# Designing a nanobody against a bacterial tetratricopeptide repeat protein

The target, a bacterial tetratricopeptide repeat protein: MSQSISTTQDDLAQKSTLELAQLLAEKCAIAPNDWHRLKANRKAQANQHITAALVYLESGQTQEALAHLQQAVGWLDRSVSPLPCPTHGTH

The starting nanobody, numbered sequentially along its chain: QVQLQESGGGLVQPGGSLRLSCAASGSDSIPLYMGWYRQPPGKQREWVATISRGGTATYADSVKGRFAISRDNAKNTVYLQMNDLKPEDTAVYYCNALGGGKVSWGQGTQVTVSS

Predicted complex (target, then binder):
Amino acid sequence: MSQSISTTQDDLAQKSTLELAQLLAEKCAIAPNDWHRLKANRKAQANQHITAALVYLESGQTQEALAHLQQAVGWLDRSVSPLPCPTHGTH
Amino acid sequence: QVQLQESGGGLVQPGGSLRLSCAASGSDSIPLYMGWYRQPPGKQREWVATISRGGTATYADSVKGRFAISRDNAKNTVYLQMNDLKPEDTAVYYCNALGGGKVSWGQGTQVTVSS
Repeated sequence: MSQSISTTQDDLAQKSTLELAQLLAEKCAIAPNDWHRLKANRKAQANQHITAALVYLESGQTQEALAHLQQAVGWLDRSVSPLPCPTHGTH
Repeated sequence: QVQLQESGGGLVQPGGSLRLSCAASGSDSIPLYMGWYRQPPGKQREWVATISRGGTATYADSVKGRFAISRDNAKNTVYLQMNDLKPEDTAVYYCNALGGGKVSWGQGTQVTVSS
């Protein structure tokens, strides 16, 4: 029974690259409820920027994509740092 | 399909400030990304800023340090705080939203910076 193997590839072929990129970006986005836990996690930050860049590139918005890629590079090479939480003040 | 309504445009002197708002409606989910774009007179539309649902913002170089994008997910609204405005910031400002595999645009609001 070899007929079922191609069904998953047909399902992928029916989704646009933009749709697939958005689904991946939804999975990688740092949610508001997770922000304080993940804001300093460099992998999480890089992934949300990489997947955002893919979404913008596939939507034809190249400048946004470039800005996100530059952020992803900064998180990975440590040239970008987490911002202090403003609600806790300086004390 | 999400519907977008901009507001807050107007006439302002150089060095002044304006705050634009864009309310999203007509969708059960909050858009993953929202952004601001502008079309100066006689020029093509250009990117200004984007923000994720979680608050991660990115900016075009021309507005870094002067403009701040934010969003209030409870109101499904994105904002653009524009400070230190210059005549070259004169444009129609458009909001957009990305979600559900689609890109949606507002109708625009005019910002004019002149003495």

All structures and outcomes here are computed predictions, and real binding may differ.

## CDR1 and CDR2 against the target's helices

The first design makes the substitution T50R in the binder's CDR2, where Thr50 packs against the target's Tyr56. Following T50R, the binder is predicted to bind more weakly. No reliable pose emerges, perhaps because a long, charged arginine cannot fit where threonine sits.

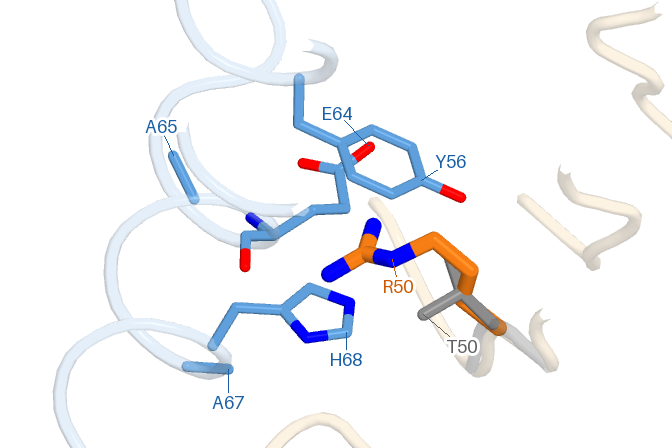
T50R overlaid on the earlier pose near target Tyr56, Glu64 and His68, with the old side chain gray, the new one orange and target residues blue. Here and below, any dashes link polar atoms that lie close in one sampled model; the text counts only contacts that most of the models share.

Y33H replaces a CDR1 tyrosine that rests on target Ala52, Val55 and Tyr56. The substitution seems to diminish predicted affinity, and the binder's placement becomes uncertain. The smaller, more polar histidine probably covers this hydrophobic patch less well.

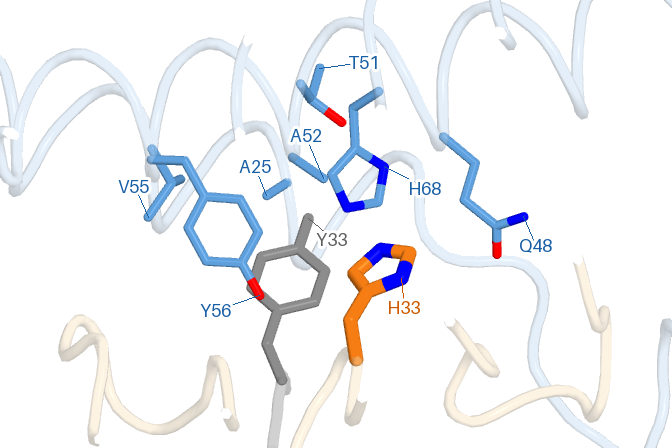
Y33H near target Ala52, Val55 and Tyr56.

G54R adds a side chain in CDR2, where Gly54 grazes target Ile30, Pro32 and Trp35. In this binder, G54R reduces predicted binding. The model finds no convincing pose; arginine may be too bulky for this spot.

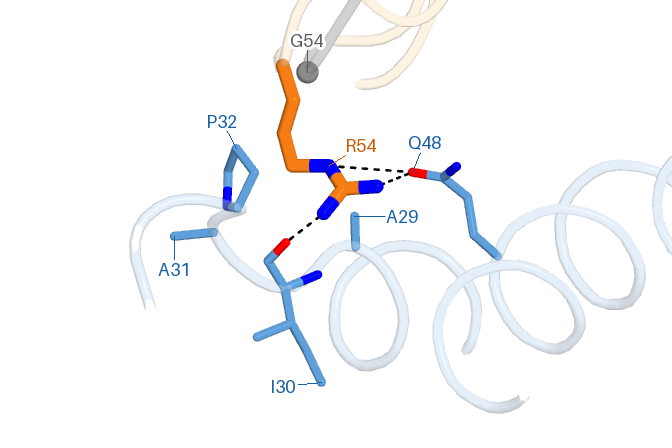
G54R near target Ile30 and Pro32.

Y33R/T50S/G101S changes binder Tyr33 and Thr50, which both touch target Tyr56, and CDR3's Gly101, whose backbone hydrogen-bonds to target Gln22. Following these substitutions, modelled binding is much weaker, with no dependable pose. A charge on the hydrophobic patch is a plausible cause, though any of the three could contribute.

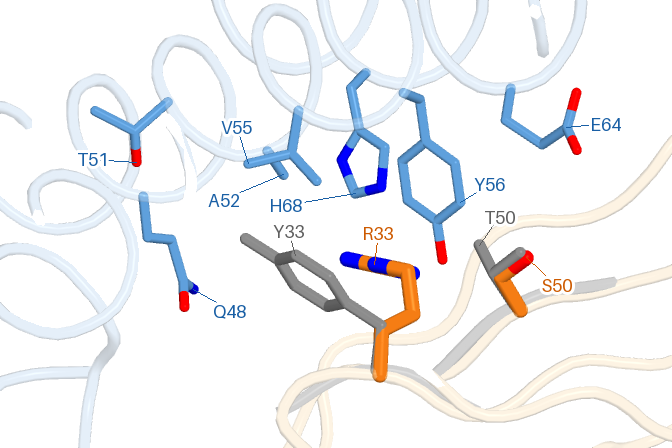
Y33R and T50S overlaid on the earlier pose near target Ala52, Val55 and Tyr56.

L32G/S52I/N96V alters binder Leu32, packed against target Ala25 and Glu26, along with Ser52 and Asn96, which skim target Gln48 and Gln61, respectively. The combination seems to diminish predicted affinity sharply. Without a trustworthy pose, the loss cannot be traced to one substitution.

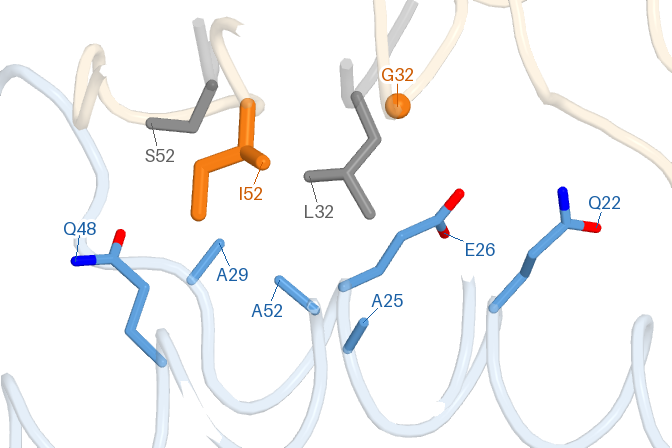
L32G and S52I near target Ala25, Glu26 and Gln48.

Y33F/V103I removes the hydroxyl from binder Tyr33, on the hydrophobic patch, and enlarges CDR3's Val103, which just reaches target Ser59. In this binder, the pair boosts predicted binding, and the design becomes the current lead. The pose shifts: Phe33 now packs against target Gln48, His49, Ala52 and His68, while Ile103 covers Val55, Tyr56 and Gln61. Fuller nonpolar packing may explain the gain, although neither substitution is tested alone.

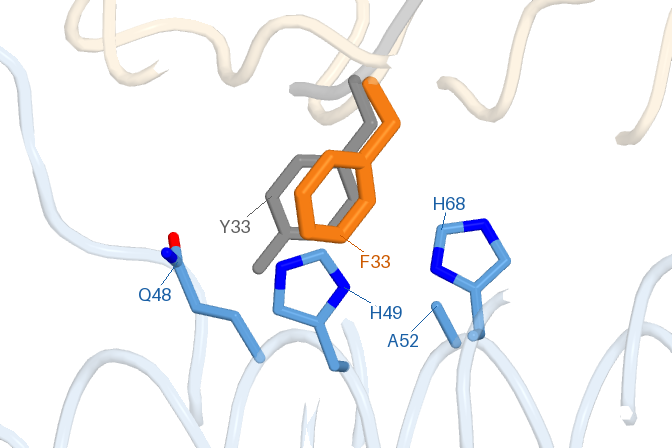
Y33F near target Gln48, His49, Ala52 and His68, with the old binder overlaid on the new pose.

## CDR2 around Trp35, Gln71 and Trp75 of the target

T56N/T58L/G101I changes three hydrogen-bonding residues of the current lead. Thr56 bonds to target Gln45 and packs on Trp75, Thr58 bonds to target Gln71, and Gly101's backbone bonds to target Gln22 and Glu26. Following these substitutions, binding is expected to be far weaker. No clear pose remains, possibly because several polar anchors are disturbed together.

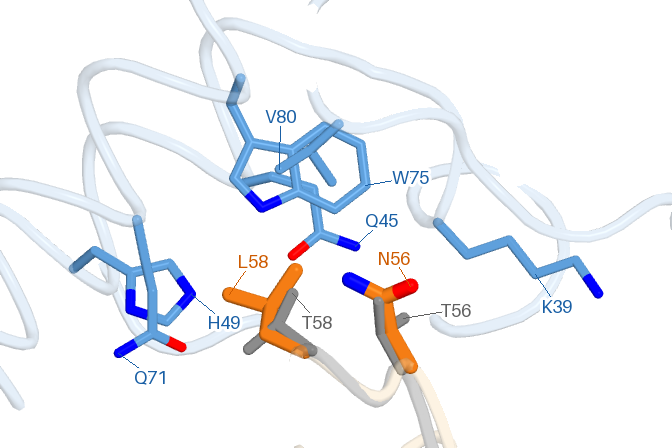
T56N and T58L overlaid on the earlier pose near target Gln45, Gln71 and Trp75.

G54R/G100K replaces binder Gly54, lightly touching target Trp35, and CDR3's Gly100, whose backbone bonds to target Glu26. The pair seems to diminish predicted affinity. Arg54 packs against target Trp35 and Leu83, but the pose shifts and Lys100 hardly reaches Glu26. The lost hydrogen bond may matter, as may arginine's bulk.

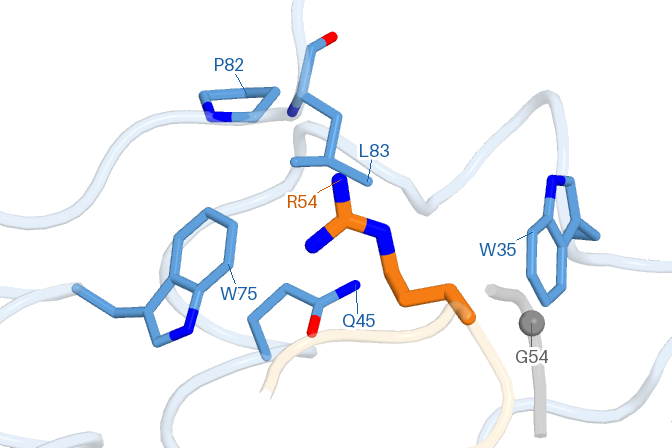
G54R near target Trp35 and Leu83.

G54S/T58N puts small polar residues at binder Gly54, beside target Trp35, and Thr58, bonded to target Gln71. In this binder, the pair does not appreciably alter predicted binding, and the current lead stays. Ser54 packs against target Ile30 and Trp35, while Asn58 touches Gln71 without the hydrogen bond. A small gain may offset a small loss.

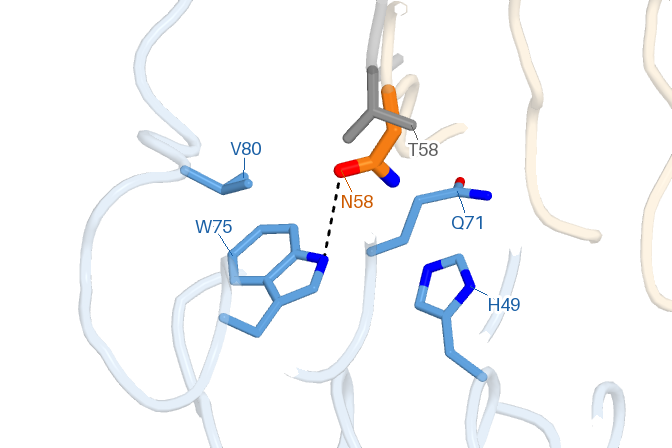
T58N near target Gln71 and Trp75.

T56E/G101S again changes binder Thr56, which contacts target Gln45 and Trp75, and Gly101, bonded to target Gln22 and Glu26. Following T56E/G101S, predicted binding is much weaker. Glu56 lies against target Trp35 and Trp75 without the Gln45 bond, and Ser101 keeps the bond to Gln22 but loses Glu26. Either lost bond, or a carboxylate between tryptophans, could be costly.

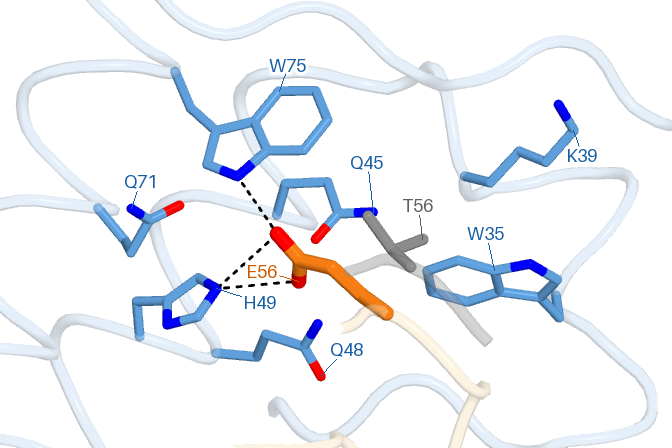
T56E near target Trp35, Gln45 and Trp75.

## CDR3 along the hydrophobic patch and Glu26 of the target

T58N/I103V replaces binder Thr58, bonded to target Gln71, and shortens Ile103, which covers target Val55, Tyr56 and Gln61. The pair seems to diminish predicted affinity. Asn58 again lacks the hydrogen bond, and Val103 no longer reaches Val55. Since T58N is tolerated alongside G54S, the shorter side chain at 103 is the likelier cause.

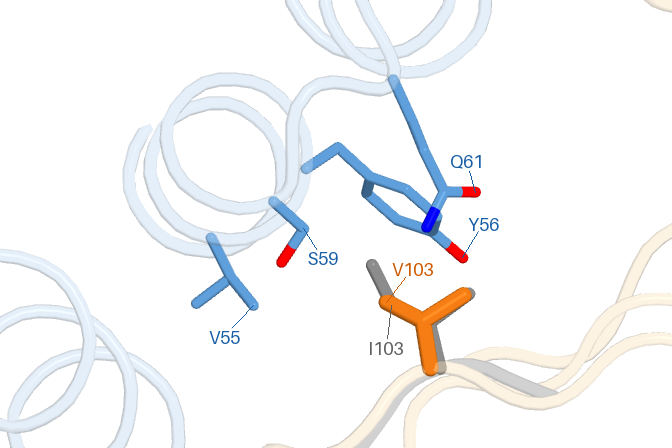
I103V near target Val55, Tyr56 and Gln61.

L98F enlarges a CDR3 leucine packed against target Ala52 and Tyr56. In this binder, L98F greatly reduces predicted binding. The pose shifts, with Phe98 against target Leu18, Gln22, Val55 and Ser59, and binder Phe33 pulled off target Gln48 and His49. With these neighbors, the ring apparently cannot occupy leucine's place.

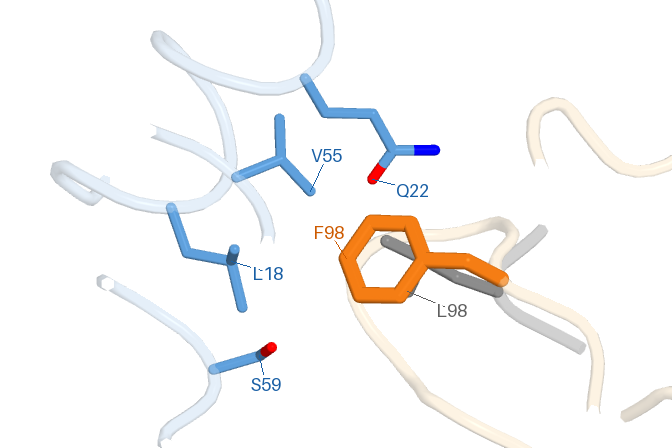
L98F near target Leu18, Gln22, Val55 and Ser59, with the old binder overlaid on the new pose.

S29Y/L32S/L98F combines that substitution with two in CDR1, where Ser29 makes no lasting contact and Leu32 packs against target Ala29. Following these substitutions, the binder is predicted to bind more strongly, and it becomes the current lead. Phe98 retains target Ala52 and Tyr56 and adds Ala25 and Val55. Ser32 only brushes the target, and Tyr29 has no stable contact. Shrinking residue 32 may make room for the ring, though a role for Tyr29 cannot be excluded.

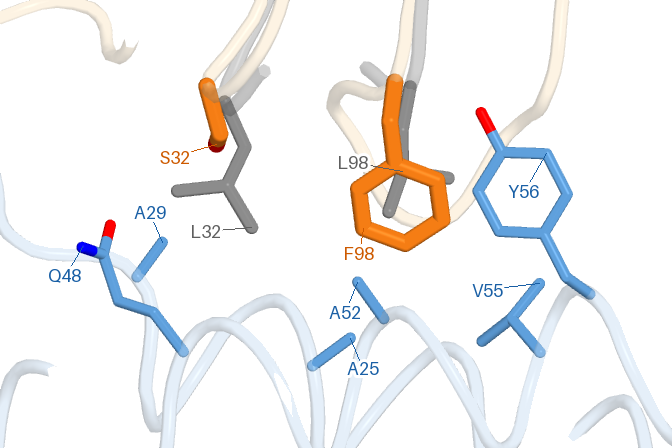
L98F and L32S near target Ala25, Ala29, Ala52, Val55 and Tyr56.

G100R replaces binder Gly100, which now barely meets target Glu26. The substitution seems to enhance predicted affinity and is carried forward. Arg100 forms a salt bridge and a backbone hydrogen bond with Glu26, the likely source of the gain. Lysine makes no such bridge in the earlier design with G54R, so positive charge alone may not suffice.

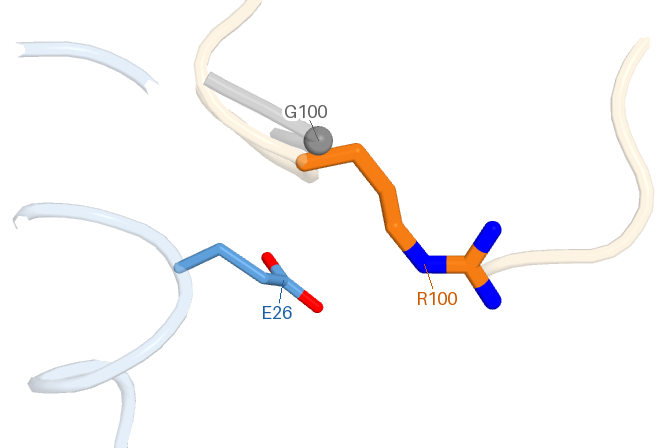
G100R beside target Glu26.

## Around Trp75 and His49 of the target

T56F puts a ring in place of binder Thr56, which packs against target Trp75. In this binder, T56F sharply reduces predicted binding. Phe56 reaches target Trp75, Val80, Pro82 and Leu83, but the pose shifts: binder Thr50 loses target Gln71, and binder Ser52 loses target Trp35. The new packing probably comes at the expense of CDR2's overall fit.

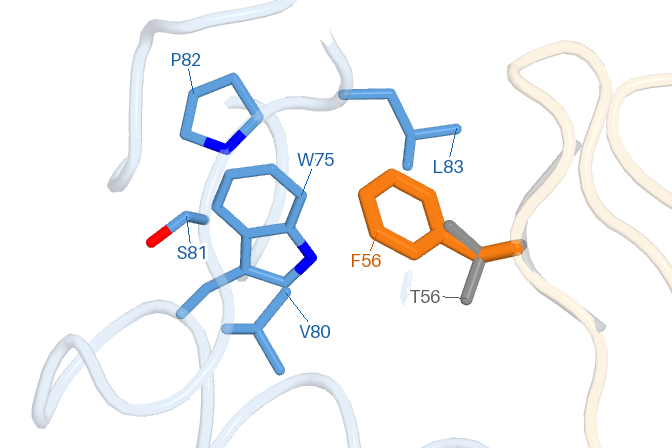
T56F near target Trp75, Val80, Pro82 and Leu83, with the old binder overlaid on the new pose.

F33Y/G55P restores the hydroxyl to binder Phe33, which sits against target Gln48, His49, Ala52 and His68, and stiffens CDR2 at Gly55, which skims target Trp35 and Leu83. Following these substitutions, predicted binding is about as strong as before, so the current lead stands. Tyr33 keeps the packing and adds hydrogen bonds to Gln48 and His49, while Pro55 stays peripheral. The new bonds may merely repay the cost of stripping water from the hydroxyl.

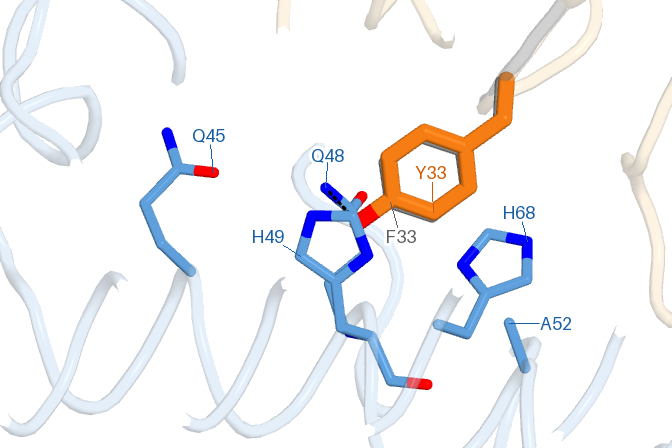
F33Y near target Gln48, His49, Ala52 and His68.

## What this target wants from a binder

The best design carries S29Y/L32S/Y33F/L98F/G100R/V103I. Its interface is modelled with confidence, and it is predicted to bind far more strongly than the starting nanobody.

Its sequence: QVQLQESGGGLVQPGGSLRLSCAASGSDYIPSFMGWYRQPPGKQREWVATISRGGTATYADSVKGRFAISRDNAKNTVYLQMNDLKPEDTAVYYCNAFGRGKISWGQGTQVTVSS

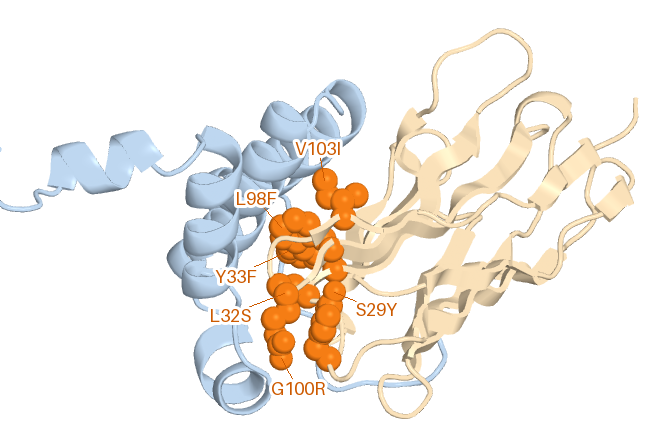
The whole final complex, with the target pale blue, the binder pale orange and the substituted side chains as orange spheres.

The predictions favor nonpolar cover for target Ala52, Val55 and Tyr56: phenylalanine or tyrosine at binder position 33, isoleucine at 103, and phenylalanine at 98, but the last only alongside the CDR1 substitutions S29Y/L32S. Beside this core, they favor arginine at binder position 100 to pair with target Glu26, and glycine at 101, whose backbone bonds to target Gln22.

In CDR2, the predictions favor compact side chains: threonines at 50 and 58 bonding to target Gln71, threonine at 56 against target Trp75, and glycine or serine at 54 beside target Trp35. The unchanged framework adds a salt bridge from Arg45 to target Glu64, and packing of Trp47 against target Ala67 and Gln71.

They disfavor histidine at binder position 33, arginine at 50 or 54, and phenylalanine at 56. Extra contacts appear to be of little use when they displace the rest of the binder.